# Designing a minibinder against a DUF6924 protein

The target is a DUF6924 domain-containing protein from Micromonosporaceae, possibly just one domain of it: MDDGIWDQDSDASLVIRTDFSRSQEWEEIQVAIAEPQTKEGFTAFVAFVDDRAFENITPPQLVEMVPADSDHAVAFLVDEETLTHPDRPILVVNLDDEDDEDDEDEDDEDDDEQGQGPQYSATFRVVPSEMWSVQNNLTIANMDWEDFAENVDGDGIFRGFK

The starting binder has 66 residues: SKIERFMKSILKAIKLFFSMLKSIIEEYKKSGGKITLKELLEKIEVAINQFLDSLRNIIERYKKEQ

A model of the two together, with the target as the first chain:
Amino acid sequence: MDDGIWDQDSDASLVIRTDFSRSQEWEEIQVAIAEPQTKEGFTAFVAFVDDRAFENITPPQLVEMVPADSDHAVAFLVDEETLTHPDRPILVVNLDDEDDEDDEDEDDEDDDEQGQGPQYSATFRVVPSEMWSVQNNLTIANMDWEDFAENVDGDGIFRGFK
Amino acid sequence: SKIERFMKSILKAIKLFFSMLKSIIEEYKKSGGKITLKELLEKIEVAINQFLDSLRNIIERYKKEQ
Repeated sequence: MDDGIWDQDSDASLVIRTDFSRSQEWEEIQVAIAEPQTKEGFTAFVAFVDDRAFENITPPQLVEMVPADSDHAVAFLVDEETLTHPDRPILVVNLDDEDDEDDEDEDDEDDDEQGQGPQYSATFRVVPSEMWSVQNNLTIANMDWEDFAENVDGDGIFRGFK
Repeated sequence: SKIERFMKSILKAIKLFFSMLKSIIEEYKKSGGKITLKELLEKIEVAINQFLDSLRNIIERYKKEQ
């Protein structure tokens, strides 16, 4: 149930707490996300969601909750891995509805299937210091999801472009 | 098309900038005086600089794609 956290007039991306057993680490990650990430003082434009209704929510469950008319490109989940891993990798969830079944030519004959197998929510992890780049560039469509997701390190964590 | 993507990104950068300004002003009003006028102006200046950086990046991408 989305009680207005998906404000249509705000482009702040949500940072949603999903692990409620590590309050100190949760306070620390909020500070890390809010600190300036560039010498010009840029940070990710985010709003924190600290509501037990989202405890243990998974990316597919979050995607199902997003309102159909939402314009958010991305959401961030803070889970047990974020709060226990030394690099604090935040889970990035793709909210862009680029489902492949919107191929215009598919009407004709081959439909395929491709079109409609099970859906998987795309994710990768990001360190707090790069969250600004992910949030800003995806929100303004200056970069595509794949620009980040294909440049994660071998452990699935995006630590910047090489 | 490339021009459509360019225009879309510019419009989204403008929308993001005003969303940030609205948030900065609302936080200042809600702070009850804990955020000073100097701090408010510094946050607005950072938002302006982020917007200009976004515009430069969008323009550079468009020029490379030509």

The target's site combines helical residues W132, N136, T139 and I140 with loops carrying D11, F42, F45 and A141 through D144. Binder helix 1 runs past the target's I140, D11 and F45, while helix 2 faces its F42, W132, N136 and N142. All structures and binding outcomes here are computational predictions, not measurements.

## R5K + K22R + S54T

The modelled interaction gets much weaker. On helix 1, K5 keeps the salt bridge to target D144, and R22 gains a hydrogen bond to the target's D9 backbone. On helix 2, T54 loses serine's hydrogen bond to target N136. That is the likeliest cost, though three simultaneous replacements leave it unproven.

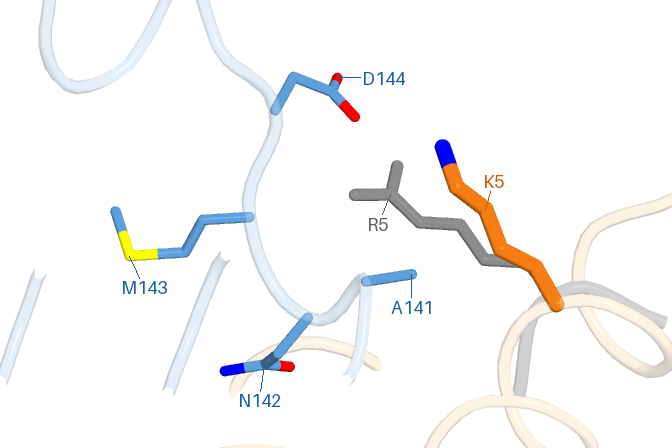
R5K near target A141 through D144, with the old side chain gray, the new one orange and target residues blue. These views use one predicted model apiece and draw its polar contacts as dashes; the text goes by what most predictions agree on, which may be fewer bonds.

## Q50E + I59V

This pair strengthens the modelled interaction and becomes the current lead. Like glutamine, E50 lies against target F42 and W132 and hydrogen-bonds to N136, but it also bonds to W132, whose ring NH suits a carboxylate. Position 59 makes no lasting target contact with either side chain, so E50 is the more plausible contributor.

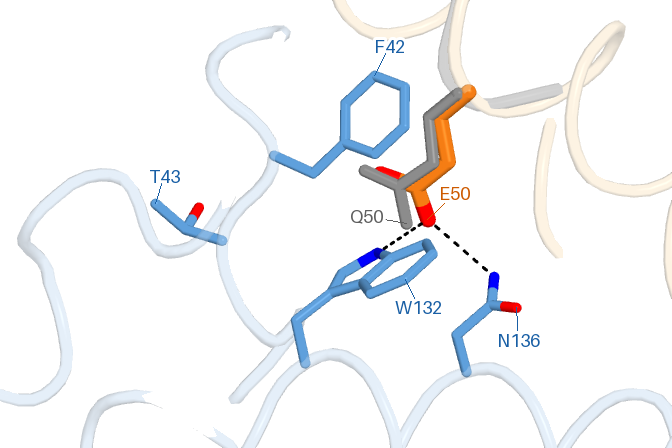
Q50E beside target F42, W132 and N136.

## K15R + L16R + E50D

The result is a far weaker modelled interaction. R15 loses lysine's salt bridge to target D11. R16 reaches target N136 but brings a charge between the hydrophobic F45 and I140, where leucine sat. D50, one carbon shorter than glutamate, gives up both hydrogen bonds. Any of these could hurt.

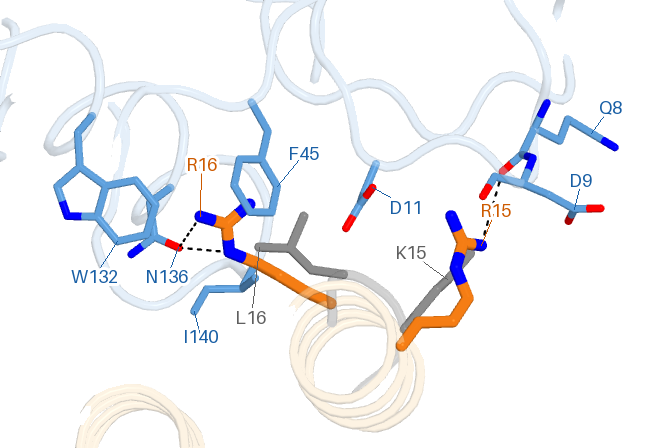
L16R and K15R among target D11, F45, N136 and I140.

## E50Q + S54N + N57S

Here the modelled interaction gets stronger, and this variant takes over as the current lead, retaining V59. The restored Q50 bonds to both target W132 and N136, so those bonds need no charge. N54 keeps serine's bond to target N136 and adds contact with I140. S57 hydrogen-bonds to target N142, which asparagine only grazed. Both additions could contribute.

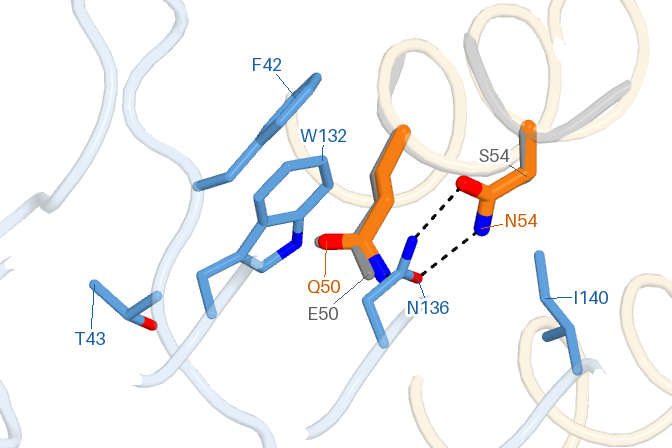
E50Q and S54N with target F42, W132, N136 and I140.

## S9V + K15R

The modelled interaction weakens sharply. Binder S9 hydrogen-bonds to the backbone of target I140 and A141, at the end of a helix. Valine touches I140 but has no hydroxyl to make those bonds. R15 preserves the current lead's salt bridges to target D11 and D71, which points to position 9.

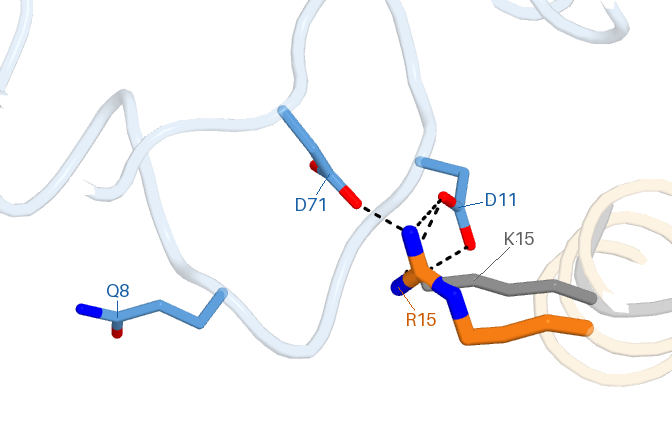
K15R near target Q8, D11 and D71.

## K12F + A13L + I58L

This variant has a much weaker modelled interaction, with no reliable placement on the target. In the current lead, all three binder positions border target I140, with K12 also against A141 and I58 against N142. Larger or reshaped side chains may crowd that area, but there are no dependable new contacts to check.

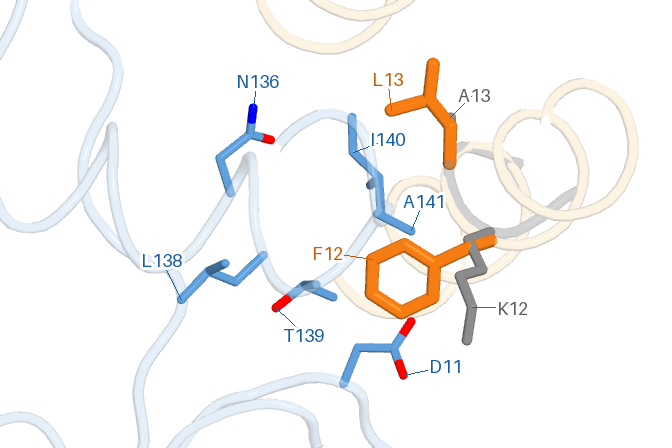
K12F and A13L near target I140 and A141, with the variant laid onto the earlier design's pose.

## S19R + K22R + Q50T

A large drop in the modelled interaction follows. R19 still touches target D11 and F45 but loses serine's hydrogen bond to the D11 backbone, and R22 finds no steady partner. T50 loses glutamine's contacts with target F42, W132 and N136, probably because it is too short.

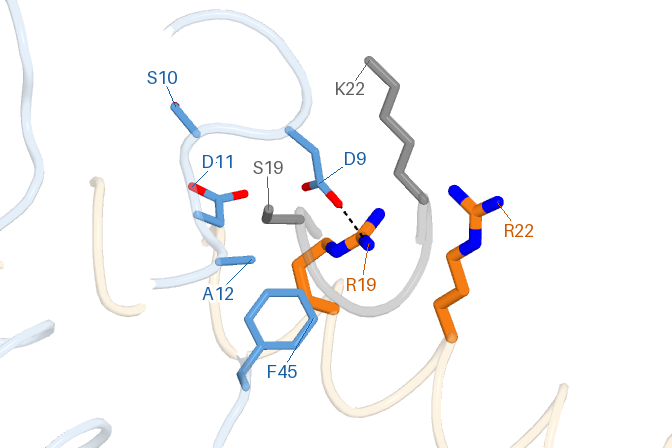
S19R and K22R beside target D9, D11 and F45.

## E4Q + K15R

The modelled interaction is essentially unchanged, so the current lead stays. Binder position 4 has no steady target contact before or after, and R15 maintains the salt bridges to target D11 and D71. Arginine therefore looks acceptable here, which further implicates S9V in the earlier pairing.

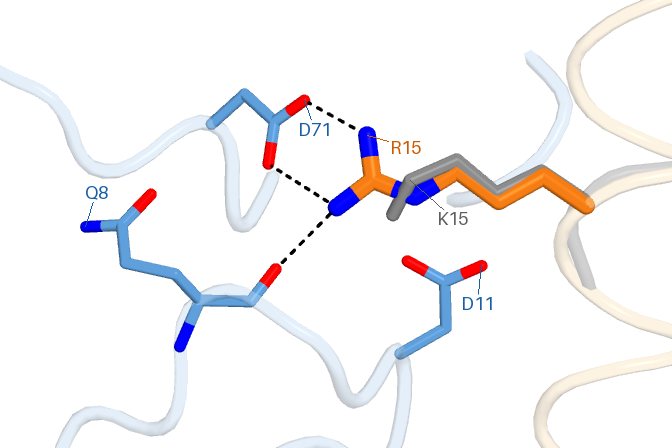
K15R with target D11 and D71.

## V46I + N49A

These replacements leave the modelled interaction about level and are not kept. Both helix 2 positions touch target F42 before and after. This edge of the interface seems to tolerate modest changes in size.

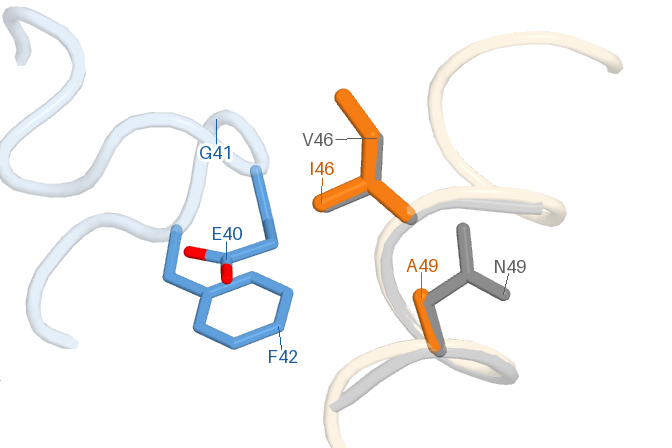
V46I and N49A near target E40, G41 and F42.

## S9V + K15N

The modelled interaction becomes far weaker. V9 again lacks the bonds to the target's I140 and A141 backbone, and neutral N15 trades two salt bridges for a hydrogen bond to target D11. The binder shifts, and its R5 loses the bridge to target D144.

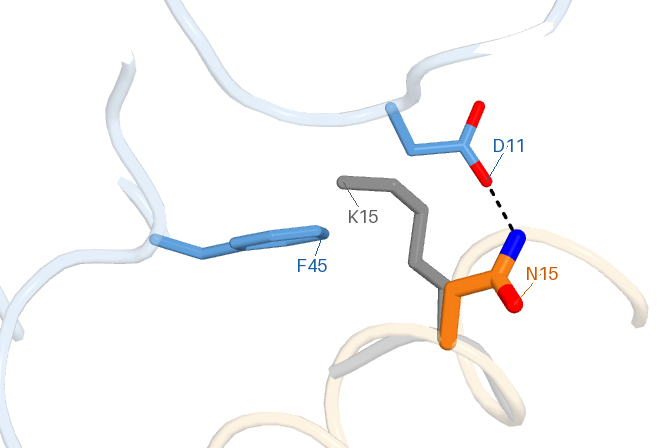
K15N by target D11 and F45, with the old binder laid onto the new pose.

## R5K + L16G + S23A

Much of the modelled interaction's strength is lost. G16 keeps its backbone bond to target D11 but has no side chain to cover F45 and I140, and glycine also tends to destabilize helices. K5 misses target D144 this time, while A23 still touches F45. Leucine's removal is the main suspect.

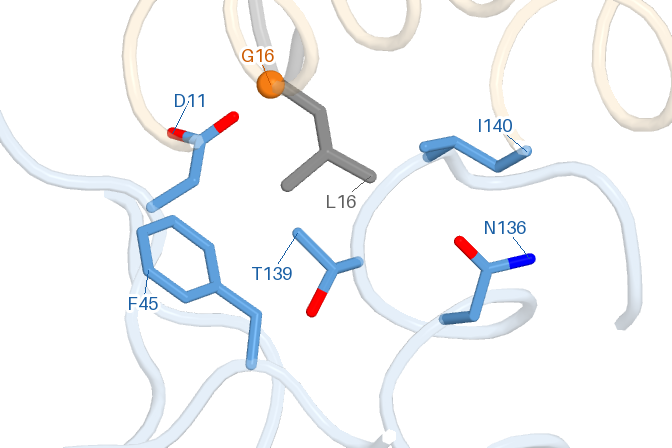
L16G among target D11, F45 and I140.

## S9F + M20L + Q50F

The modelled interaction is far weaker, and the binder has no trustworthy pose. Phenylalanine cannot reproduce the side-chain hydrogen bonds of binder S9 or Q50, and M20L reshapes a contact with target F45. Their separate effects are unknown.

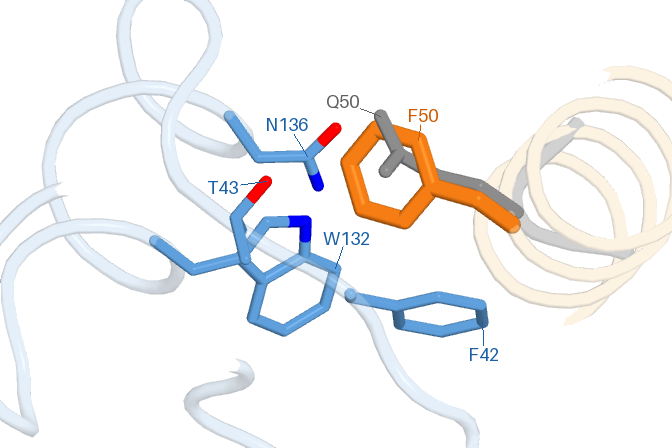
Q50F near target F42, W132 and N136, with the variant laid onto the earlier design's pose.

## K8I + S9D

With this pair, the modelled interaction falls steeply. Binder position 8, previously free, only brushes target D71. Aspartate at binder position 9 loses the bonds to target I140 and A141, plausibly because a carboxylate cannot donate hydrogen bonds to backbone carbonyls. The binder shifts, pulling its K12 off those same residues.

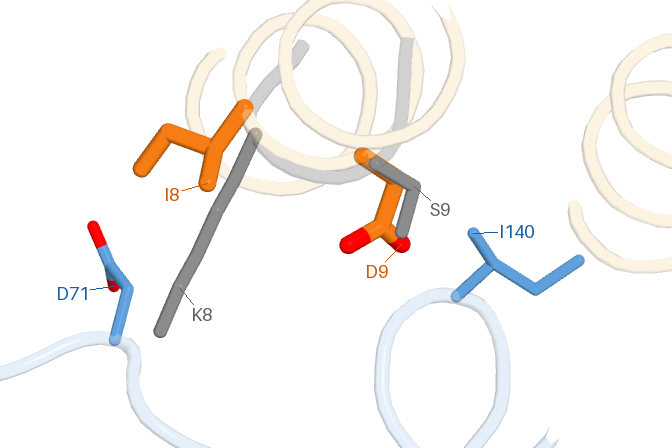
S9D and K8I near target D71 and I140, with the old binder laid onto the new pose.

## D53F + S57N + V59I

There is little change in the modelled interaction, and the current lead stands. F53 keeps aspartate's contact with target F42 and adds W132, N57 loses the bond to target N142, and position 59 still has no steady contact. A gain and a loss may cancel, or neither may matter much.

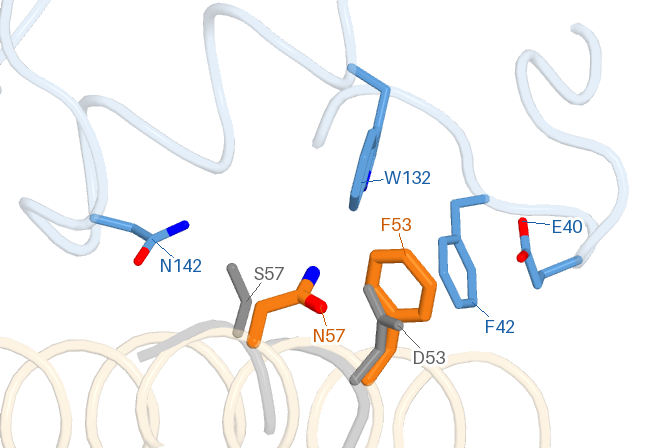
D53F and S57N with target F42, W132 and N142.

## S9T + L16A + N49G

The modelled interaction comes out much weaker, with no dependable pose. T9 keeps a hydroxyl but adds a branch, A16 offers less surface than leucine for target F45 and I140, and G49 removes a side chain beside target F42. Threonine cannot be judged separately here.

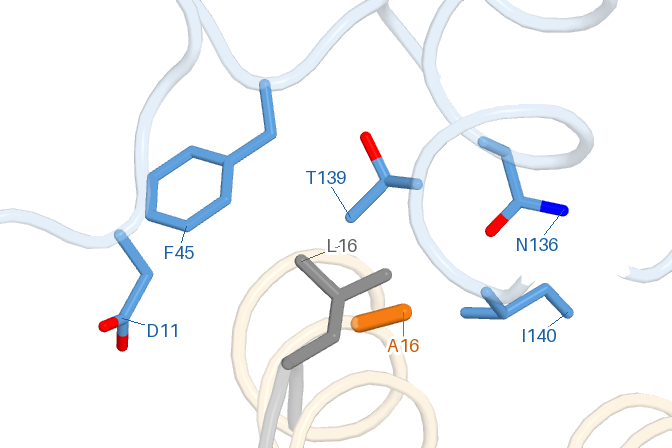
L16A near target F45, T139 and I140.

## A13V + L16I

The modelled interaction holds roughly steady, and the pair is not adopted. I16 keeps target F45 and touches D11 and T139 in place of I140, while V13 rests against I140 more fully than alanine did. The two may share leucine's job.

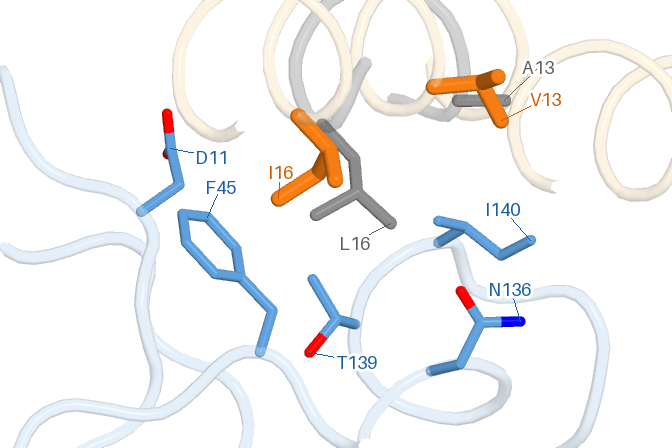
L16I and A13V beside target D11, F45, T139 and I140.

## The resulting design

The best design comes from the E50Q + S54N + N57S variant: SKIERFMKSILKAIKLFFSMLKSIIEEYKKSGGKITLKELLEKIEVAINQFLDNLRSIVERYKKEQ

It differs from the start by S54N + N57S + I59V. Its modelled interaction is much stronger than the start's, and its interface is predicted with confidence.

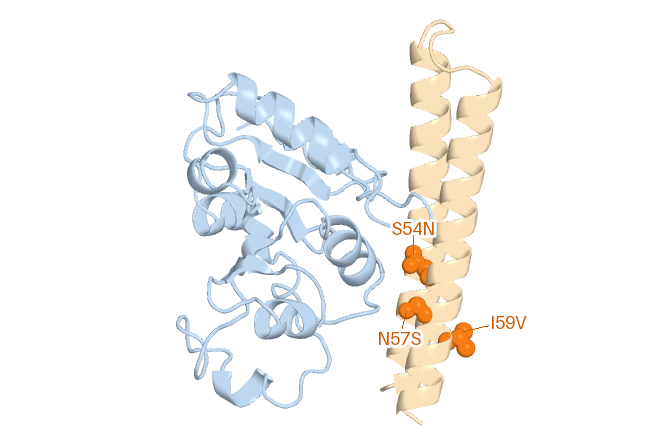
The final complex, with the target pale blue, the binder pale orange and side chains that differ from the start as orange spheres.

## What this target wants

On helix 1, the predictions favor serine at 9 for the target's I140 and A141 backbone, and a sizeable aliphatic residue at 16 against target F45. They also favor lysine or arginine at 15 for target D11 and D71. The best design keeps S19 bonded to the target's D11 backbone and R5 paired with D144.

On helix 2, they favor glutamine or glutamate at 50, long enough to hydrogen-bond to target W132 and N136. N54, S57 and R61 extend that polar network across target N136, A141 and N142, though the evidence for S57 is less clear. Binder positions 4, 46, 49, 53 and 59 appear to tolerate some change.

The predictions argue against replacing S9, putting a tiny or charged residue at 16, shortening 50, or making several bulky replacements around target I140. Every variant combines replacements, so these single-position preferences remain inferences.